# Swapping residues in a nanobody against a helix-turn-helix protein

A lysine on one target helix lay within reach of all three binding loops (CDRs) of the starting nanobody. The target was a DNA-binding helix-turn-helix protein from unclassified Erysipelotrichaceae, possibly just one domain of it. All structures and binding outcomes here were predictions, with no experiments behind them.

Target sequence: MRQRTKHPATELTGMKLRELREKAGMTLRELANRSMIDFTYIKKIELGVSDPSIITLDILLQAMDLNLQDFFDSEYEYNFLQIEGNSEKNDI

Starting nanobody, numbered sequentially: QVQLVESGGGLVQPRGSLRLSCAASGFIGSIKFTSWYRQAPGKEREMVSTISGRGGLTNYSDSVKGRFTISRDNAKNTVYLHMNSLKPEDTAVYYCNADGFSGDPWGQGTQVTVSS

Predicted complex (target, then binder):
């Protein structure tokens, strides 16, 4: 199993993708069929467990008649970058 | 200011037709989806149909497939719901909702009543 810690960006991206898919009126199965991306992988992305590549995200968005610019068009949504320090308290 | 205005509701006989309009203004950024929802008295609001901002994707609930058609006119920044073969169970307040700036705005709703 993967041991990666969830990053806030991965969690937000997954949540936004799920919301857009639901607004498109699509099930996970429908999105998987249109994008040709594995059903289980899309589910993990939506849950914030998997960090999709930019290409994977674009493919999923195009399946919903969207593009990356549409996805990232809000101000300050991803404004939580923090340089990771040598303390466990600085972990994302 | 972001505004959504529904219009076109009314009283219609069974098997009749209506066209609802959802006019949008004041949006910043792209609208990703515009959707029609409906709410009958005592029931939860349910999705009826959705259309993507570019118009390349449309979707319908099973209860309206084949009877309702969603479309958009980008020049007027308006989304239409063409309702045909109306049934008494289609009676509800119809709302449009759009992805947009802050909070996914809703319109005030328009009443559709299909007489029995």
């Amino acid at each position: 199993m993967r041991q990666r810690t969830k990053h806030p960006a991965t969690e937000l991206t997954g949540m936004k993708l799920r919301e857009l898919r639901e607004k498109a009126g699509m099930t996970l199965r429908e999105l998987a069929n249109r994008s040709m991306i594995d059903f289980t992988y899309i589910k993990k992305i939506e849950l914030g467990v998997s960090d999709p590549s930019i290409i994977t995200l674009d493919i999923l968005l195009q399946a919903m008649d969207l593009n990356l610019q549409d996805f990232f068009d809000s101000e300050y949504e991803y404004n939580f970058l923090q340089i990771e320090g040598n303390s466990e308290k600085n972990d994302i | 200011q972001v505004q959504l205005v529904e219009s076109g509701g009314g009283l219609v006989q069974p098997r009749g037709s209506l066209r609802l309009s959802c006019a949008a203004s004041g949006f910043i950024g792209s609208i990703k989806f515009t959707s029609w929802y409906r709410q009958a008295p005592g029931k939860e609001r349910e999705m009826v149909s959705t259309i993507s901002g570019r118009g390349g994707l449309t979707n319908y609930s099973d209860s309206v497939k084949g009877r309702f058609t969603i479309s958009r006119d980008n020049a007027k920044n308006t989304v239409y719901l063409h309702m045909n073969s109306l049934k008494p169970e289609d009676t509800a307040v119809y709302y449009c909702n759009a992805d947009g700036f802050s909070g996914d705005p809703w319109g005030q709703g328009t009443q559709v009543t299909v007489s029995s």

That lysine, target Lys23, bordered a hydrophobic patch of Leu20, Ala24 and Leu66, with the acidic Asp65, Asp70 and Asp73 nearby. Each design was compared with the baseline, the best sequence so far. Swaps always refer to the nanobody.

## Gly29Arg + Phe33Leu

The predicted effect of Gly29Arg + Phe33Leu was strongly negative. In CDR1, Gly29 had made no steady contact, whereas Phe33 had covered target Leu20, Lys23, Ala24 and Leu66. The variant could not be placed reliably, perhaps because leucine was too small for that patch.

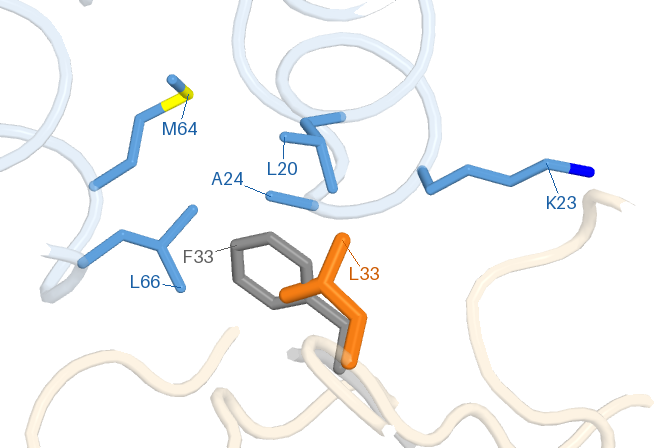
Phe33Leu is shown near target Leu20, Lys23, Ala24 and Leu66, with the old side chain gray, the new one orange and target residues blue. The close-ups each come from a single predicted structure, whose polar contacts are dashed; the text goes by what most predictions agree on, which may be fewer bonds.

## Ser30Asp + Phe33Met

Ser30Asp + Phe33Met had a large negative predicted effect. Ser30 had hydrogen-bonded to target Asp73, but aspartate put a negative charge near Asp70, probably causing repulsion. Methionine kept target Ala24 and Leu66 while losing Leu20 and Lys23.

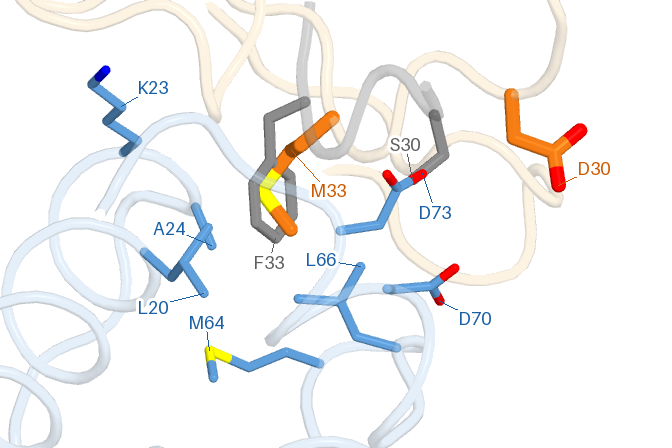
Ser30Asp + Phe33Met is shown with target Leu20, Ala24, Leu66, Asp70 and Asp73.

## Gly29Lys + Gly56Arg

For Gly29Lys + Gly56Arg, the predicted effect was roughly neutral. Lys29 found no lasting partner. In CDR2, Arg56 kept glycine's backbone hydrogen bond to target Asp65 and added packing and a salt bridge there. Losses elsewhere, including nanobody Lys32's bond to the target Asp70 backbone, may have offset this. The baseline stayed unchanged.

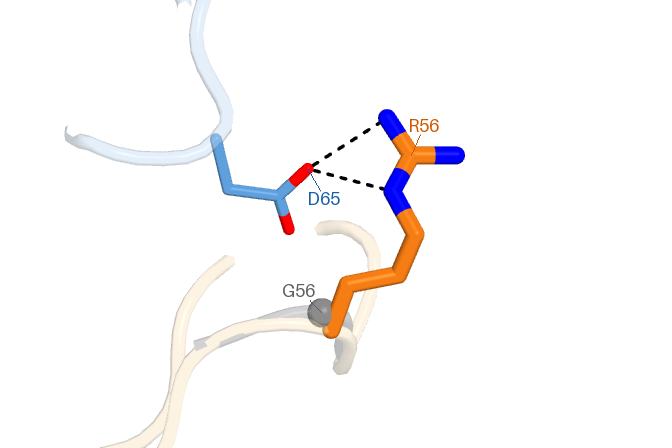
Gly56Arg is shown beside target Asp65.

## Phe33Leu + Asp104Phe

With Phe33Leu + Asp104Phe, the predicted effect was sharply negative. No dependable complex emerged. The swaps removed both the ring over the hydrophobic patch and the CDR3 carboxylate that had paired with target Lys23.

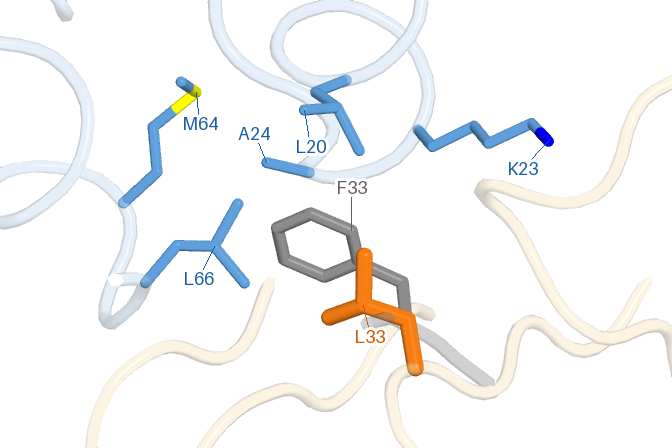
Phe33Leu, laid onto the earlier pose, is shown with target Leu20, Lys23, Ala24 and Leu66.

## Phe33Asp + Asp104Trp

Phe33Asp + Asp104Trp produced a heavily negative predicted effect. The binding geometry became uncertain. Burying aspartate against the target's leucines would be costly, and tryptophan could not replace the salt bridge to Lys23.

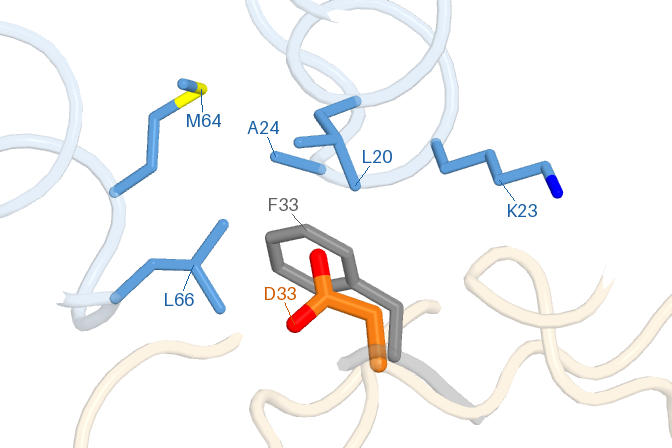
Phe33Asp is overlaid on the earlier pose near target Leu20, Ala24 and Leu66.

## Lys32Glu + Phe33Val

The design carrying Lys32Glu + Phe33Val showed a large negative predicted effect. Lys32 had lain along target Leu20, Leu66 and Asp70, bonding to the Asp70 backbone and forming a salt bridge with Asp73. No trustworthy pose remained, plausibly because glutamate reversed the charge while valine shrank the neighboring hydrophobic contact.

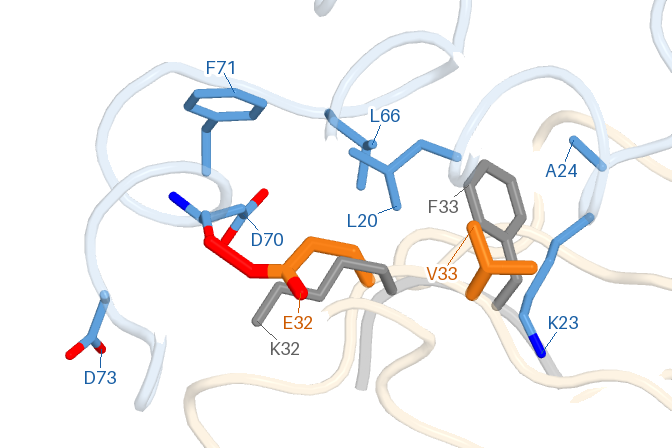
Lys32Glu + Phe33Val is shown with target Leu20, Leu66, Asp70 and Asp73.

## Lys32Tyr + Arg54Ser

Lys32Tyr + Arg54Ser was strongly negative in its predicted effect. In CDR2, Arg54 had bonded to the target Asp65 backbone and paired with Asp70. The design lacked a convincing placement, possibly because both positive charges facing the target's aspartates were gone.

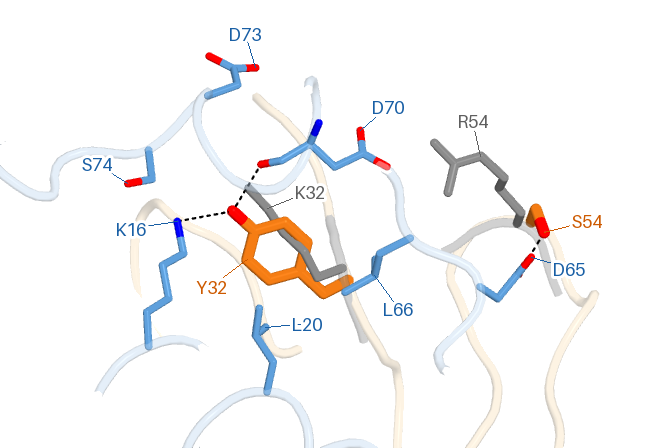
Lys32Tyr + Arg54Ser is shown near target Asp65, Asp70 and Asp73.

## Arg54Thr + Leu57Val

After Arg54Thr + Leu57Val, the predicted effect was again very negative. Threonine hydrogen-bonded to target Asp65 but gave up the Asp70 salt bridge. Valine kept leucine's contact with target Met64 and added Asp65. Nanobody Lys32 now paired with Asp70 but lost Leu20, suggesting that the disturbance reached CDR1.

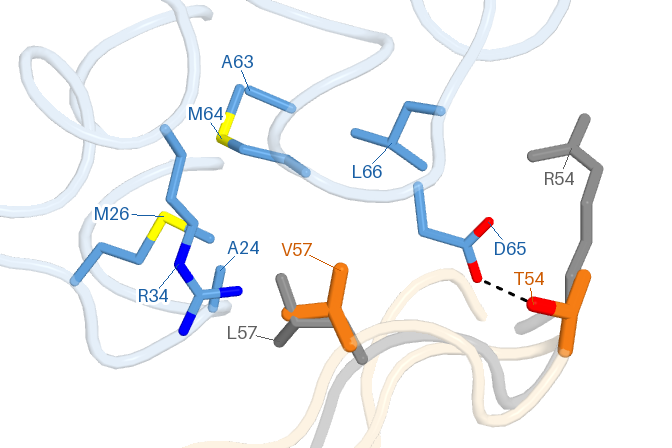
Arg54Thr + Leu57Val is shown with target Met64, Asp65 and Leu66.

## Leu57Asn + Asp104Ile

Leu57Asn + Asp104Ile gave a large negative predicted effect. Asparagine still touched target Met64 and gained a hydrogen bond to Arg34, while isoleucine made no steady contact. Losing Asp104's salt bridge to target Lys23 may have outweighed the new bond.

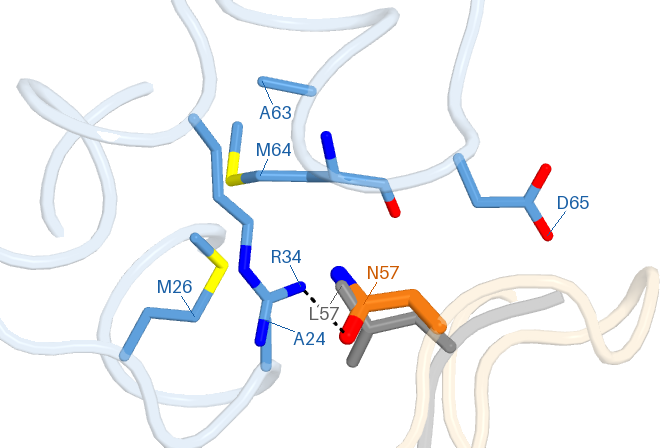
Leu57Asn is shown beside target Arg34 and Met64.

## Gly29Asp + Arg54Tyr

The predicted effect of Gly29Asp + Arg54Tyr was steeply negative. Asp29, like glycine, had no steady partner. Tyrosine rested against target Asp65 and Asp70 and hydrogen-bonded to the latter, but a neutral hydroxyl was probably a poor substitute for arginine's charge.

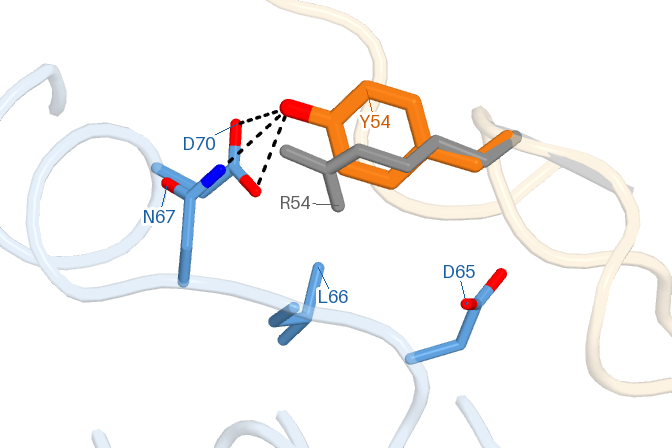
Arg54Tyr is shown with target Asp65 and Asp70.

## Ser30Gly + Leu57Tyr

Ser30Gly + Leu57Tyr had a positive predicted effect and became the baseline. Glycine gave up serine's hydrogen bond and only grazed target Asp73. Tyrosine left target Met64 to lie against Ala24, Met26 and Arg34, also bonding to the Ala24 backbone. Its broad ring and polar tip probably suited this mixed surface, although neither swap was tested alone.

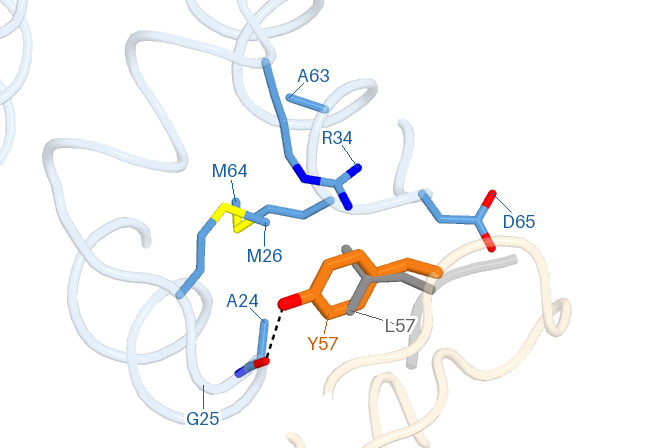
Leu57Tyr is shown among target Ala24, Met26, Arg34 and Met64.

## Phe33Val + Gly56Leu

Against the new baseline, Phe33Val + Gly56Leu had a strongly negative predicted effect. Its placement was unreliable. Valine probably underfilled the hydrophobic patch, and leucine offered no charge to target Asp65, which Gly56 had bonded through its backbone.

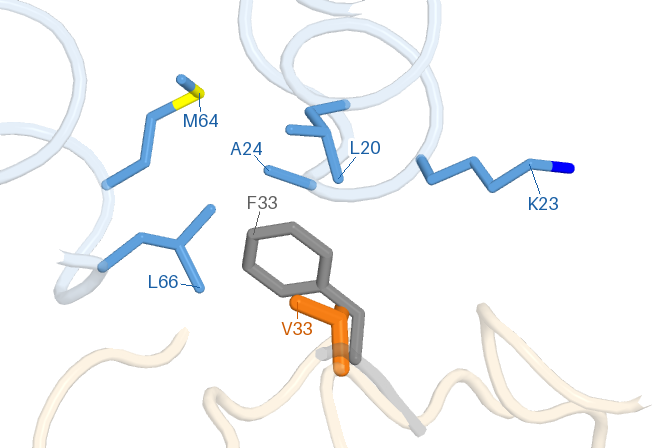
Phe33Val, laid onto the earlier pose, is shown with target Leu20, Ala24 and Leu66.

## Thr50Glu + Ser52Arg

For Thr50Glu + Ser52Arg, the predicted effect was large and negative. In CDR2, Thr50 had touched target Ala24, and Ser52 had hydrogen-bonded to Asp65. No credible complex formed, perhaps because long, charged side chains crowded these close contacts.

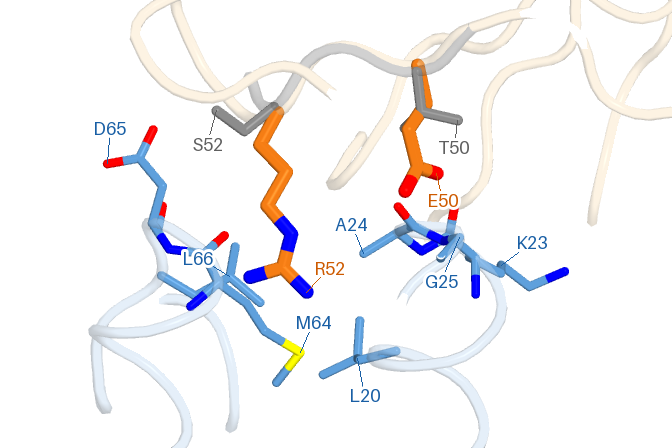
Thr50Glu + Ser52Arg is overlaid on the earlier pose near target Ala24 and Asp65.

## Gly56Arg + Asp99Ala

The predicted effect of Gly56Arg + Asp99Ala was positive, and both swaps entered the baseline. Arg56 again added packing and a salt bridge at target Asp65. In CDR3, Ala99 still touched target Lys23 but lost aspartate's salt bridge to it. Nanobody Gly100, Phe101 and Ser102 gained contacts with target Lys23, Phe71 and Glu75, respectively. Because Gly56Arg had appeared in a neutral design earlier, these CDR3 changes may have contributed.

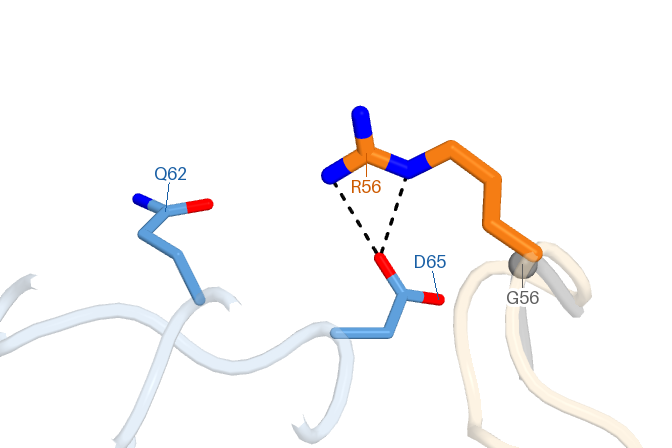
Gly56Arg is shown with target Gln62 and Asp65.

## Arg54Gly + Arg56Ile

Arg54Gly + Arg56Ile brought a negative predicted effect. Both new residues hydrogen-bonded through their backbones to target Asp65, but the salt bridges to Asp70 and Asp65 disappeared. Backbone bonds apparently could not replace charge pairing.

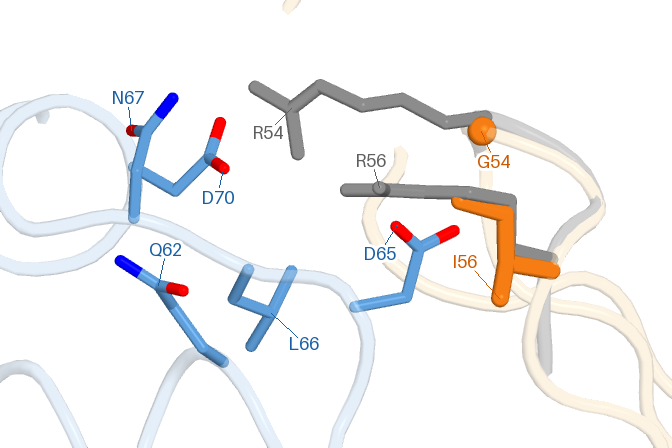
Arg54Gly + Arg56Ile is shown near target Asp65 and Asp70.

## Ala99Phe + Gly100Ser

With Ala99Phe + Gly100Ser, the predicted effect was positive, giving a new baseline. Where alanine had reached only target Lys23, phenylalanine also covered Glu19 and Leu20. Ser100 lost glycine's backbone bond to Lys23 and made no steady contact, so the ring's wider coverage of the helix was the likelier source of the gain.

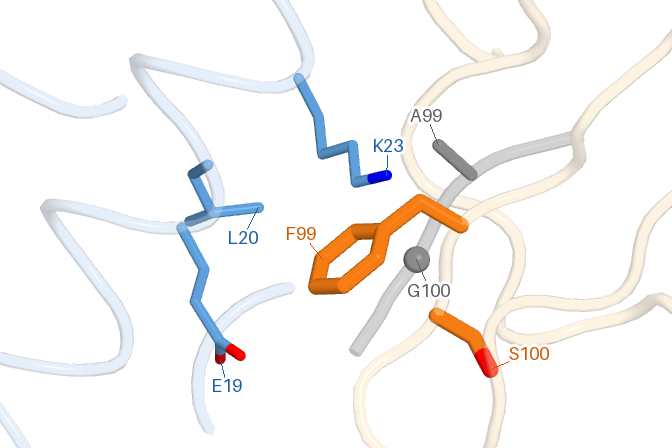
Ala99Phe + Gly100Ser is shown with target Glu19, Leu20 and Lys23.

## Phe33Met + Asn97Ile

Phe33Met + Asn97Ile had a very negative predicted effect. Methionine touched target Ala24 and Met64, abandoning Leu20, Lys23 and Leu66. In CDR3, Asn97 had only brushed target Lys23 and isoleucine made no steady contact, so the missing ring seemed the larger loss.

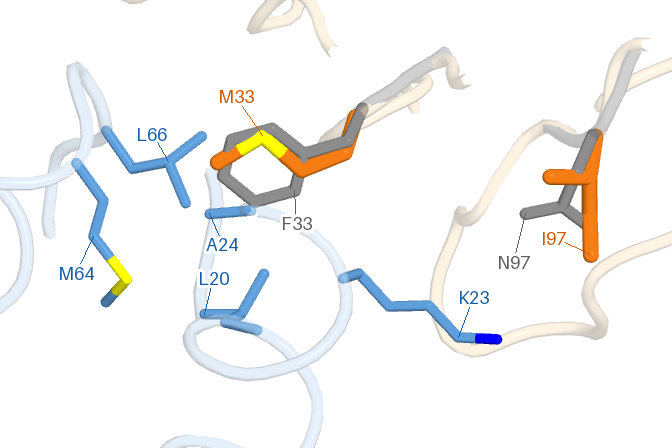
Phe33Met + Asn97Ile is shown near target Leu20, Lys23, Ala24, Met64 and Leu66.

## Phe99Gln + Phe101Met

The predicted effect of Phe99Gln + Phe101Met was strongly negative. Glutamine kept target Leu20 and Lys23 but lost Glu19. Phe101 had nestled against target Lys16, Leu20 and Phe71, whereas methionine touched only Asp73. Flexible chains probably covered this surface less well than flat rings.

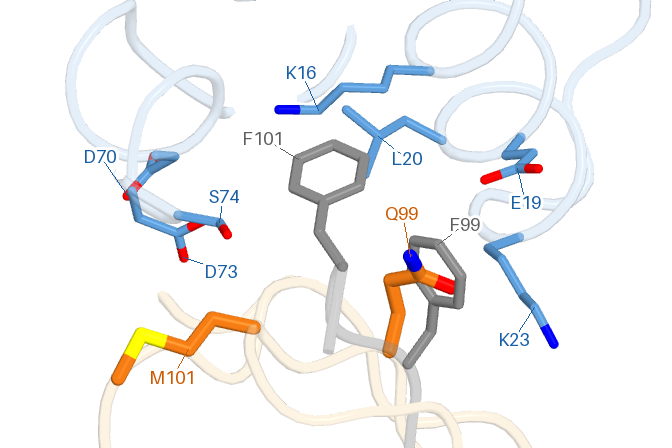
Phe99Gln + Phe101Met is shown with target Lys16, Glu19, Leu20, Lys23 and Asp73.

## The final design and the target's preferences

The best design carried Ser30Gly + Gly56Arg + Leu57Tyr + Asp99Phe + Gly100Ser. Its predicted effect relative to the start was strongly positive, and its interface was modelled with confidence.

Final sequence: QVQLVESGGGLVQPRGSLRLSCAASGFIGGIKFTSWYRQAPGKEREMVSTISGRGRYTNYSDSVKGRFTISRDNAKNTVYLHMNSLKPEDTAVYYCNAFSFSGDPWGQGTQVTVSS

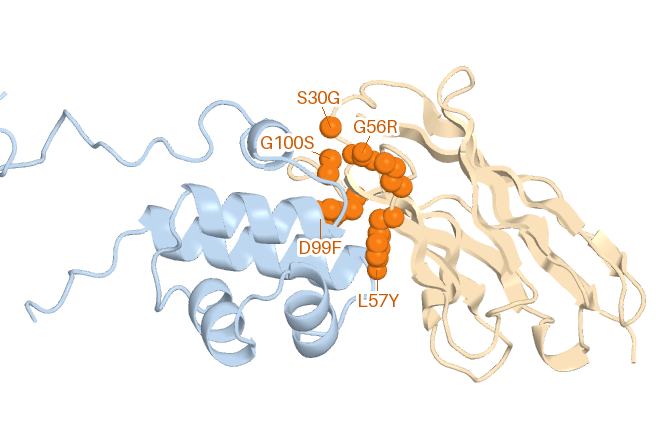
The final complex is shown with the target pale blue, the nanobody pale orange and side chains that differ from the start as orange spheres.

Because swaps came in pairs, individual roles remained inferences. The predictions favored aromatic rings at nanobody positions 33, 99 and 101, surrounding target Leu20, and tyrosine at 57, against target Ala24, Met26 and Arg34. They also favored complementary charges: nanobody Lys32, Arg54 and Arg56 facing target Asp73, Asp70 and Asp65, and nanobody Asp104 facing target Lys23. Small polar residues appeared to suit positions 50 and 52.

The changes to avoid, by these predictions, were replacing Phe33 with a nonaromatic residue, stripping the rings from CDR3, removing those complementary charges, placing acids beside the target's aspartates, and crowding positions 50 and 52.